# Substitutions at the interface of a minibinder and a VOC domain-containing protein

The starting design is a 67-residue minibinder that lays two helices across the strands and adjoining loops of its target, a VOC domain-containing protein.

Target sequence: MIGYVTMGTNDLPRAVAFYDALFGAMGGKRFMEHEGVFVAWVTDPKGAGLSVTKPFDGQPATVGNGVMVALDAPNPAEVDRLHALALSLGGTDEGAPGPRGDSFYCAYFRDLDGNKLNFFCFTGG

Starting design: GIHTMRYKGSLSSKTLKKFFAMVKDNLKGRAEVDGVVDGNTIEVTSESEKAIKQFEKAFNKLDEMAQ

Predicted starting complex, target first:
Amino acid sequence: MIGYVTMGTNDLPRAVAFYDALFGAMGGKRFMEHEGVFVAWVTDPKGAGLSVTKPFDGQPATVGNGVMVALDAPNPAEVDRLHALALSLGGTDEGAPGPRGDSFYCAYFRDLDGNKLNFFCFTGG
Amino acid sequence: GIHTMRYKGSLSSKTLKKFFAMVKDNLKGRAEVDGVVDGNTIEVTSESEKAIKQFEKAFNKLDEMAQ
Repeated sequence: MIGYVTMGTNDLPRAVAFYDALFGAMGGKRFMEHEGVFVAWVTDPKGAGLSVTKPFDGQPATVGNGVMVALDAPNPAEVDRLHALALSLGGTDEGAPGPRGDSFYCAYFRDLDGNKLNFFCFTGG
Repeated sequence: GIHTMRYKGSLSSKTLKKFFAMVKDNLKGRAEVDGVVDGNTIEVTSESEKAIKQFEKAFNKLDEMAQ
């Protein structure tokens, strides 16, 4: 369903360093970059891509209230590991790893521009 | 002048269209690009040689990752 997601940044080198490390830990690779403008990653070319970019209109990037990007992980141990990594890279804790209902295990963070994300996995069965 | 790149490889038409659209969207206001997808091929044209070289690198990287 989702083809790609673009998130805004006010400090592209900083955002790129964060996501290179975070996505690298889950098998992600840069596939496109345009100096001073944006960088894009993918884990599987059949899946969705994600980019960080300086806003098209030249205005500061802002956080969309109520927007969150959910990144899937294969199991709770990987949710824990990737969330801890995001925090160690300077991200902000927005919800420690734990069960969400009977079927999901999630952890929430914000990147250095305040964009909200989670790592999640399905645990139901 | 007009610069052109052509990719032919293992990436599907759907994948080529998706990542072309993503990159074109991110280049809006900075470099204008056009693309034509036919099966496992895409031809990208632009007055920006930099953008064309970046598309070459991008599709080759995506192909490598798909192997």

On helix 1, binder F19 and M22 cover a largely hydrophobic surface that includes target Y4, F31 and V42. Helix 2 follows the target strand from K29 to H34 and reaches the loop at P45. All structures are models, and effects on binding are predicted by scoring them, not measured. Each design modifies the working design, the best variant up to that point.

## 1. Q54N

Binder Q54, on helix 2, lies against target M32 and H34, hydrogen bonding to H34 and the E33 backbone. With asparagine here, the variant ranks better and becomes the working design. N54 keeps both bonds and the M32 contact, while binder V23 gains target F38. A shorter side chain may fit this site more easily.

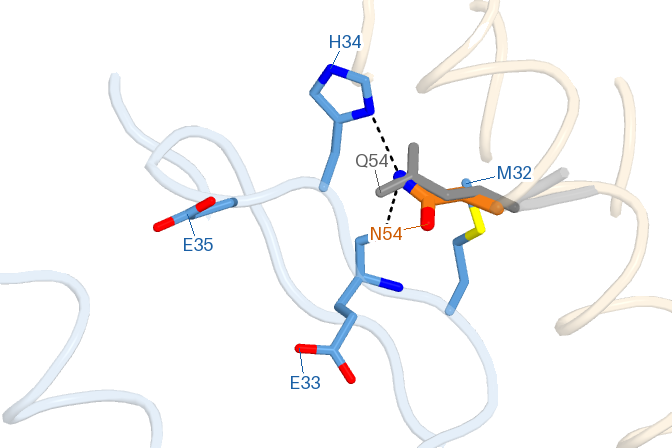
Q54N beside target M32, E33 and H34, with the old side chain gray, the new one orange and target residues blue. Here and below, any dashes link polar atoms that lie close in one sampled model; the description keeps to bonds found in a majority of the models.

## 2. K18R/N54I/A66N

On helix 1, K18 touches target G3 and bonds to the backbone of P45 and G47. Binder N54 bonds to target E33 and H34, and A66, on helix 2, grazes target P45. The combination scores below the working design. Binder R18 and N66 form hydrogen bonds to target K46, while I54 loses those of asparagine. No substitution can be blamed individually.

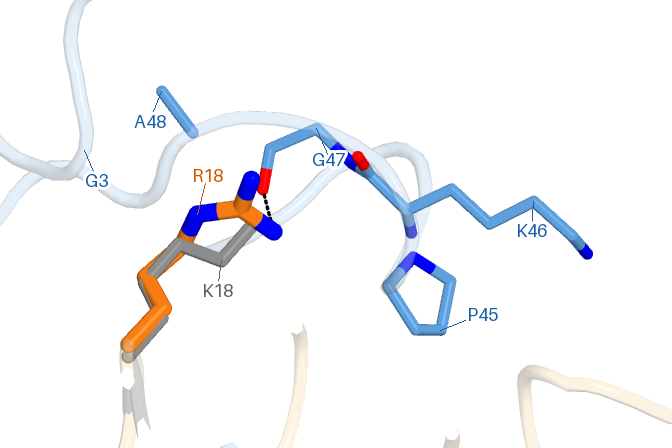
K18R near target G3, K46 and G47.

## 3. K18I/N26V/N54D

All three original residues make hydrogen bonds: K18 to the target's P45 loop, N26 on helix 1 to target T6 and S51, and N54 to target E33 and H34. The predicted effect is strongly negative. The binder cannot be placed reliably, so the removal of several polar anchors is only a possible explanation.

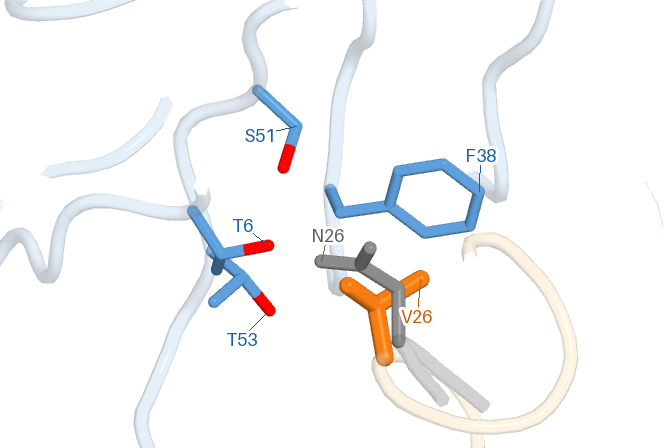
N26V among target T6, F38, S51 and T53.

## 4. V23G/N26L/A66N

V23, on helix 1, rests on target M32 and F38. Binder N26 also meets F38, besides making its hydrogen bonds, and A66 scarcely reaches target P45. This set is predicted to be advantageous, and all three substitutions are carried forward. L26 spreads over target T6, F38, S51 and T53, G23 makes little contact, and N66 bonds to target K46. Leucine may suit the aromatic ring and threonine methyl groups, although its contribution is not isolated.

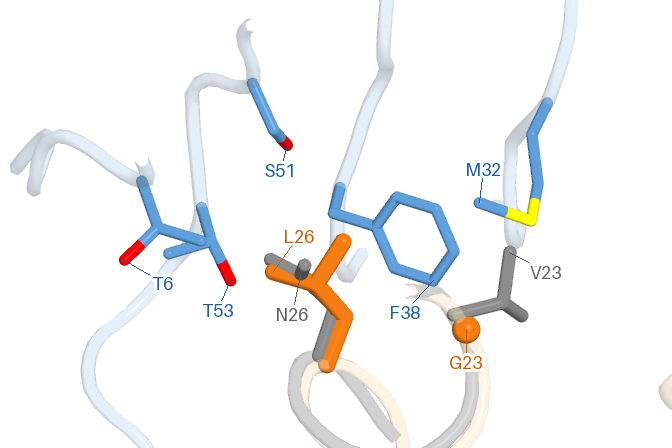
N26L and V23G with target T6, M32, F38, S51 and T53.

## 5. M22V/K57M/A58I

M22 sits among target Y4, M32, G49, L50 and S51. On helix 2, K57 skims target F31, and A58 meets target F31 and M32. The design ranks far worse and yields no dependable binding geometry. Valine may underfill its site, or isoleucine may crowd the space beside F31.

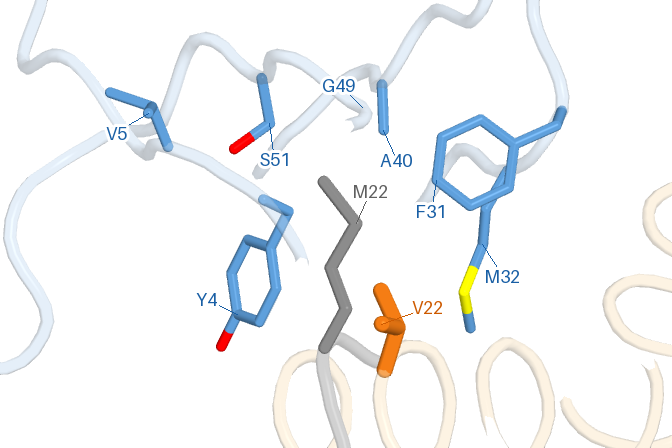
M22V amid target Y4, F31, M32 and S51.

## 6. K18R

K18 now touches target G3 and bonds to the G47 backbone. Arginine is predicted to be tolerated, ranking about level, and the working design keeps lysine. R18 adds a bond to the target K46 backbone without evident benefit, suggesting that either long, basic side chain serves this loop.

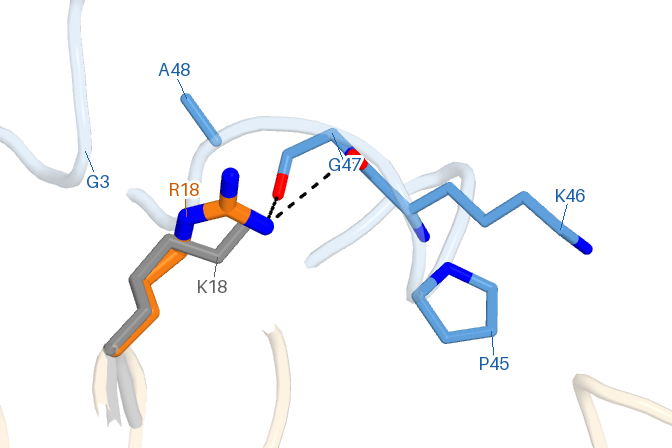
K18R alongside target G3, P45, K46 and G47.

## 7. L27S

L27, at the end of helix 1, leans on target H34 and F38. The serine variant is expected to be a weaker binder. S27 loses H34 and only brushes F38, probably because it is too small and polar to cover these rings.

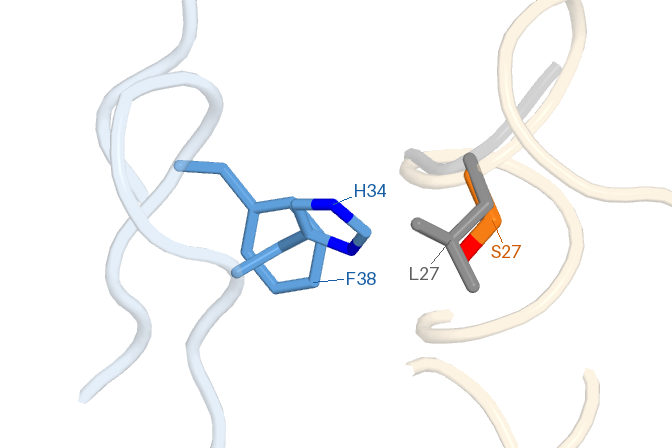
L27S next to target H34 and F38.

## 8. K61E

K61, on helix 2, runs along target K29 and F31. Reversing its charge is predicted to be severely damaging. E61 keeps K29 but loses F31, and some helix 1 contacts disappear. Although glutamate could attract the target lysine, the longer hydrocarbon stem of K61 against F31 appears to matter more.

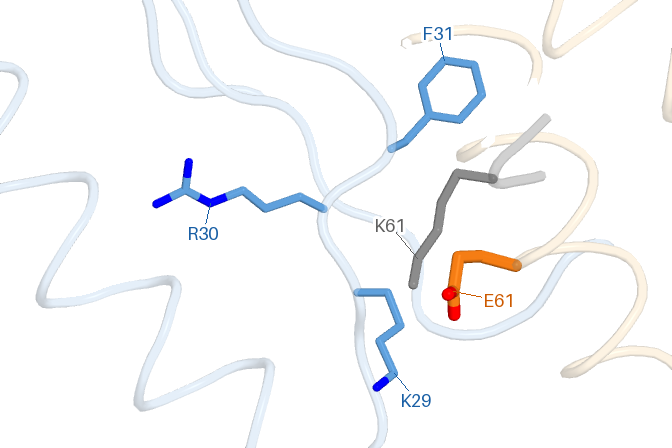
K61E beside target K29, R30 and F31.

## 9. K18L/M22V/L26E

Along helix 1, K18 bonds to target G47, M22 contacts target Y4 and G49 to S51, and L26 covers the patch around target F38. The variant scores far below the working design. Its placement is uncertain, but a lost hydrogen bond, reduced hydrophobic reach and a partly buried charge could each contribute.

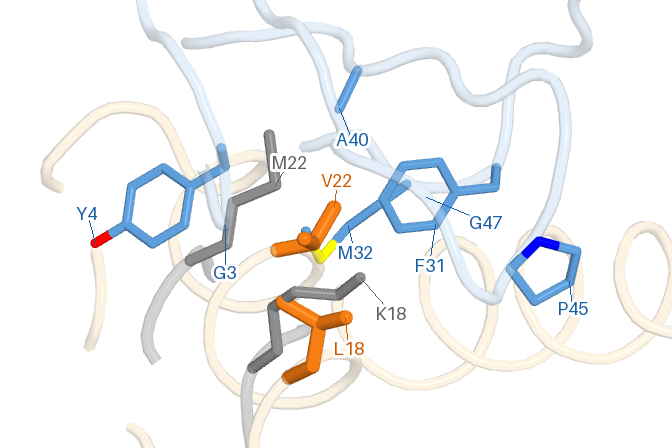
M22V and K18L, laid onto the earlier design's pose, near target G3, Y4, F31 and G47.

## 10. L62F

L62, on helix 2, contacts target F31 and P45. Phenylalanine has a large negative predicted effect. F62 retains both partners and adds target V42, but binder M22 loses target G49, L50 and S51. The larger ring may prop helix 1 away from that strand.

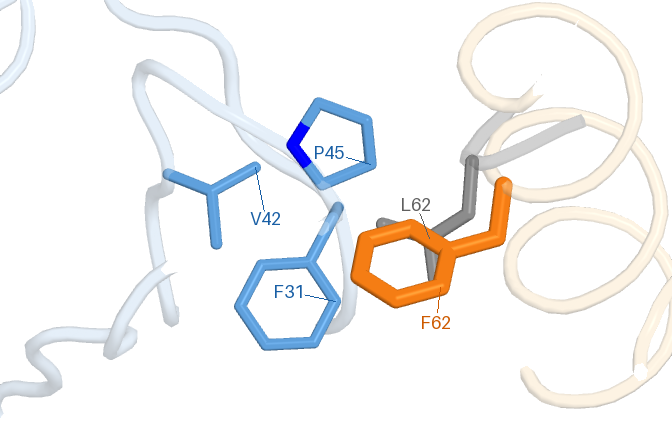
L62F with target F31, V42 and P45.

## 11. G29Y

G29, in the loop after helix 1, makes only glancing contact with target F56. With tyrosine, the design ranks much worse. No trustworthy pose emerges, so contacts cannot explain the result. The loop may need a backbone conformation that favors glycine.

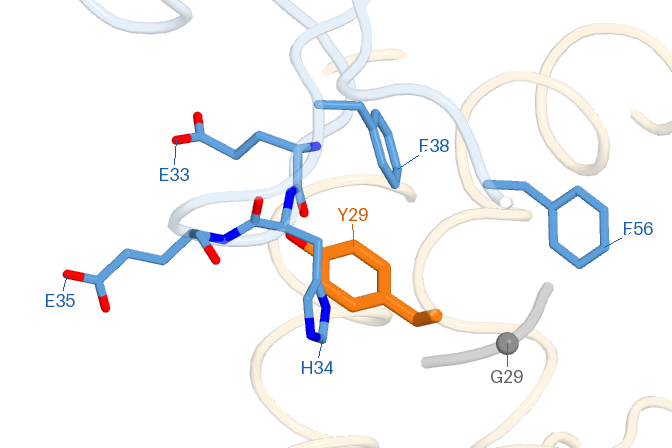
G29Y, superimposed on the earlier design's pose, near target H34, F38 and F56.

## 12. K18Q/F19V/M22R

K18 engages target G3 and G47, F19 covers target F31, V42 and P45, and M22 reaches target Y4 and L50. Replacing them together is predicted to be highly damaging, and the complex is left poorly defined. Plausibly, the hydrophobic center suffers from losing a ring while receiving a charge.

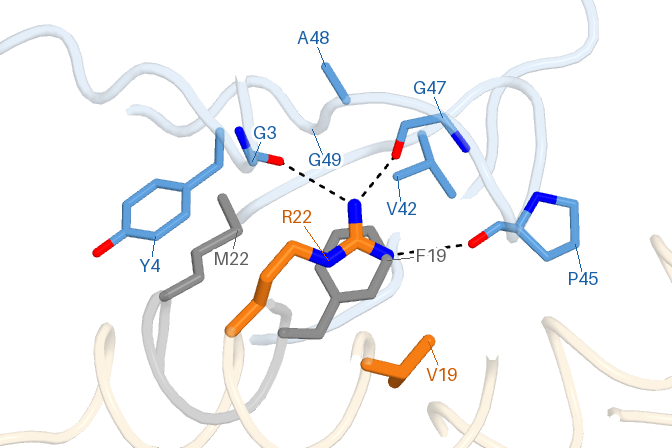
M22R and F19V among target Y4, V42, P45 and G49.

## 13. G23W/L26W/R30W

G23 hardly meets target M32, L26 lies over target T6 and F38, and binder loop residue R30 touches target V37. A far weaker binder is expected. The model settles on no convincing arrangement, perhaps because three tryptophans exceed the available space.

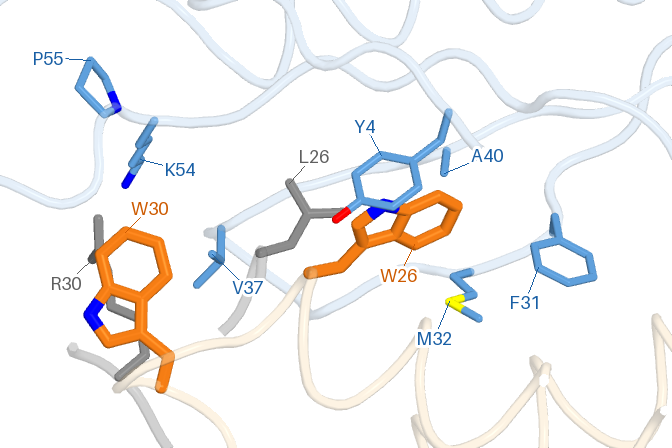
L26W and R30W with target Y4, F31, M32 and V37.

## 14. A58L

The methyl group of A58 sits against target F31 and M32. Leucine scores far below alanine and leaves the binding mode unresolved. Helix 2 probably approaches too closely here for a larger side chain, which would also fit the result of design 5, containing A58I.

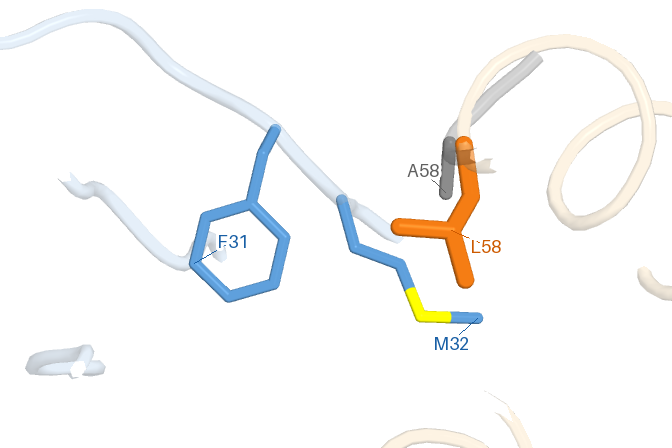
A58L facing target F31 and M32.

## 15. K61H

Histidine replaces the lysine that spans target K29 and F31. The predicted effect is sharply negative. Like glutamate, H61 retains only K29, and helix 1 contacts rearrange. The shared loss of F31 suggests that lysine's reach helps seat the binder.

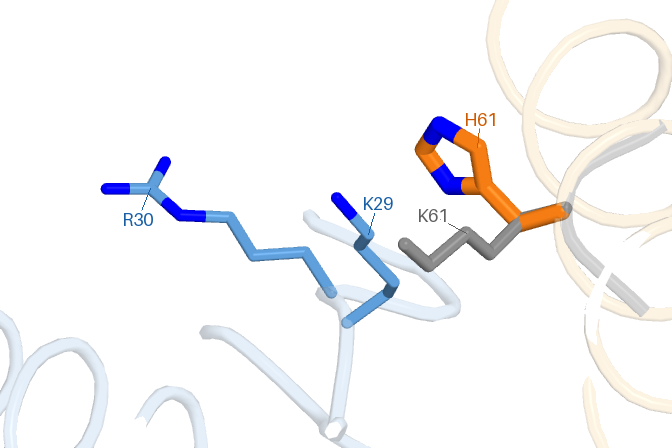
K61H near target K29 and R30, with the old binder laid onto the new pose.

## 16. N66F

N66, near the end of helix 2, hydrogen bonds to target K46. The phenylalanine variant ranks worse. F66 rests against target P45 and K46 but cannot form that bond, and the added packing apparently does not compensate.

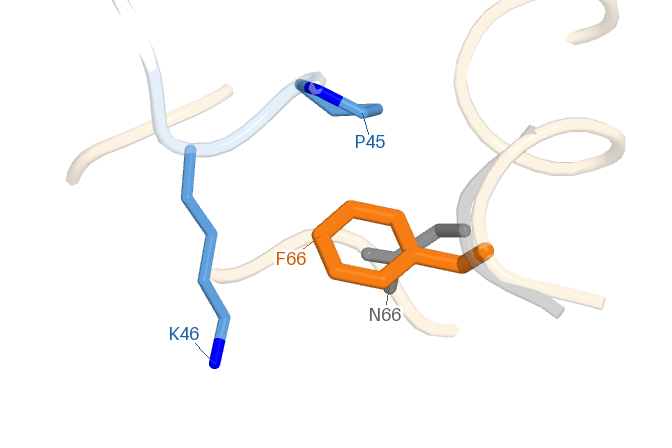
N66F beside target P45 and K46.

## 17. A51R

A51, early in helix 2, is in marginal contact with target H34. Arginine is predicted to be damaging. Binder R51, N54 and F55 all gain packing against H34, but M22 loses target M32 and L50, and L26 loses target S51. Contact at the edge may come at the center's expense.

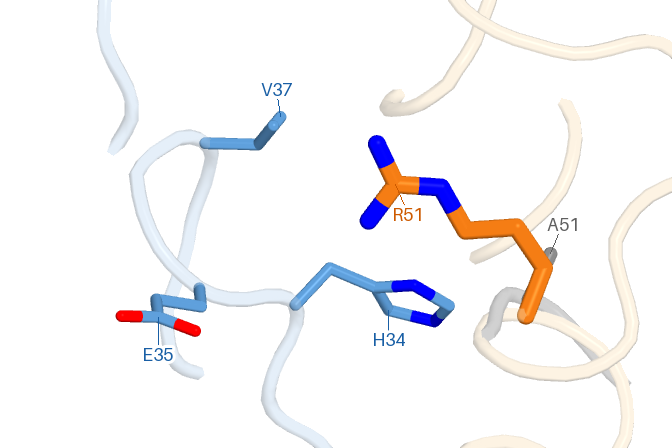
A51R near target H34, E35 and V37.

## 18. N54I

N54 hydrogen bonds to target H34 and the E33 backbone. The isoleucine variant scores above the working design and replaces it. I54 trades both bonds for packing against target M32 and H34, suggesting that compact hydrophobic cover is worth more here. The same substitution appears in the lower-ranked design 2, so a combination's result need not apply to its parts.

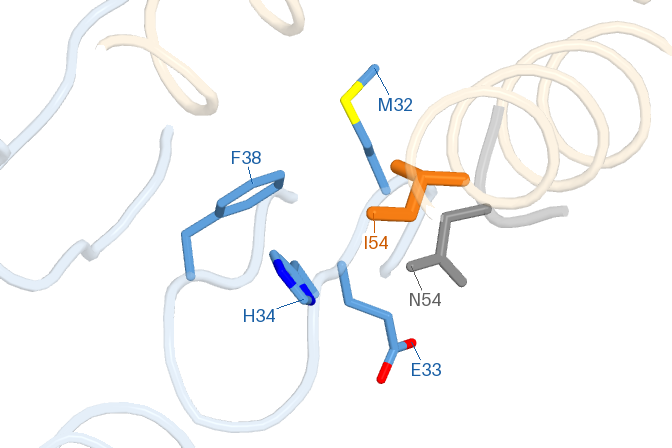
N54I among target M32, E33, H34 and F38.

## What the predictions favor

The best design overall is design 18, which carries V23G/N26L/Q54I/A66N. It ranks far above the start, and its interface is predicted with confidence.

Final design: GIHTMRYKGSLSSKTLKKFFAMGKDLLKGRAEVDGVVDGNTIEVTSESEKAIKIFEKAFNKLDEMNQ

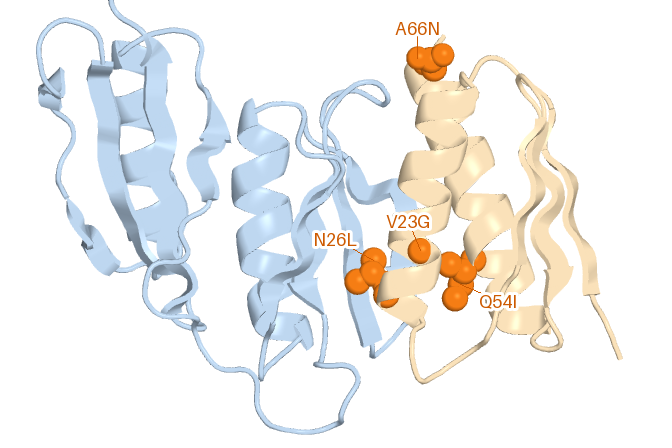
The final complex, with the target pale blue, the binder pale orange and side chains that differ from the start as orange spheres.

The predictions favor a closely fitted hydrophobic center, with binder F19, M22, A58 and L62 surrounding target F31. Single substitutions support a small residue at 58, leucine over phenylalanine at 62, leucine over serine at 27, and a long lysine at 61. Beside target M32 and H34, position 54 does best with compact, nonpolar isoleucine. Support for F19, M22, G23 and L26 is less direct, since they change only in combinations.

At the rim, the models favor hydrogen bonds to the target's K46 and G47 loop, from lysine or arginine at binder position 18 and asparagine at 66. They argue against added bulk at 29, 51, 58 and 62, and against gaining local contacts while loosening M22 from target G49 to S51.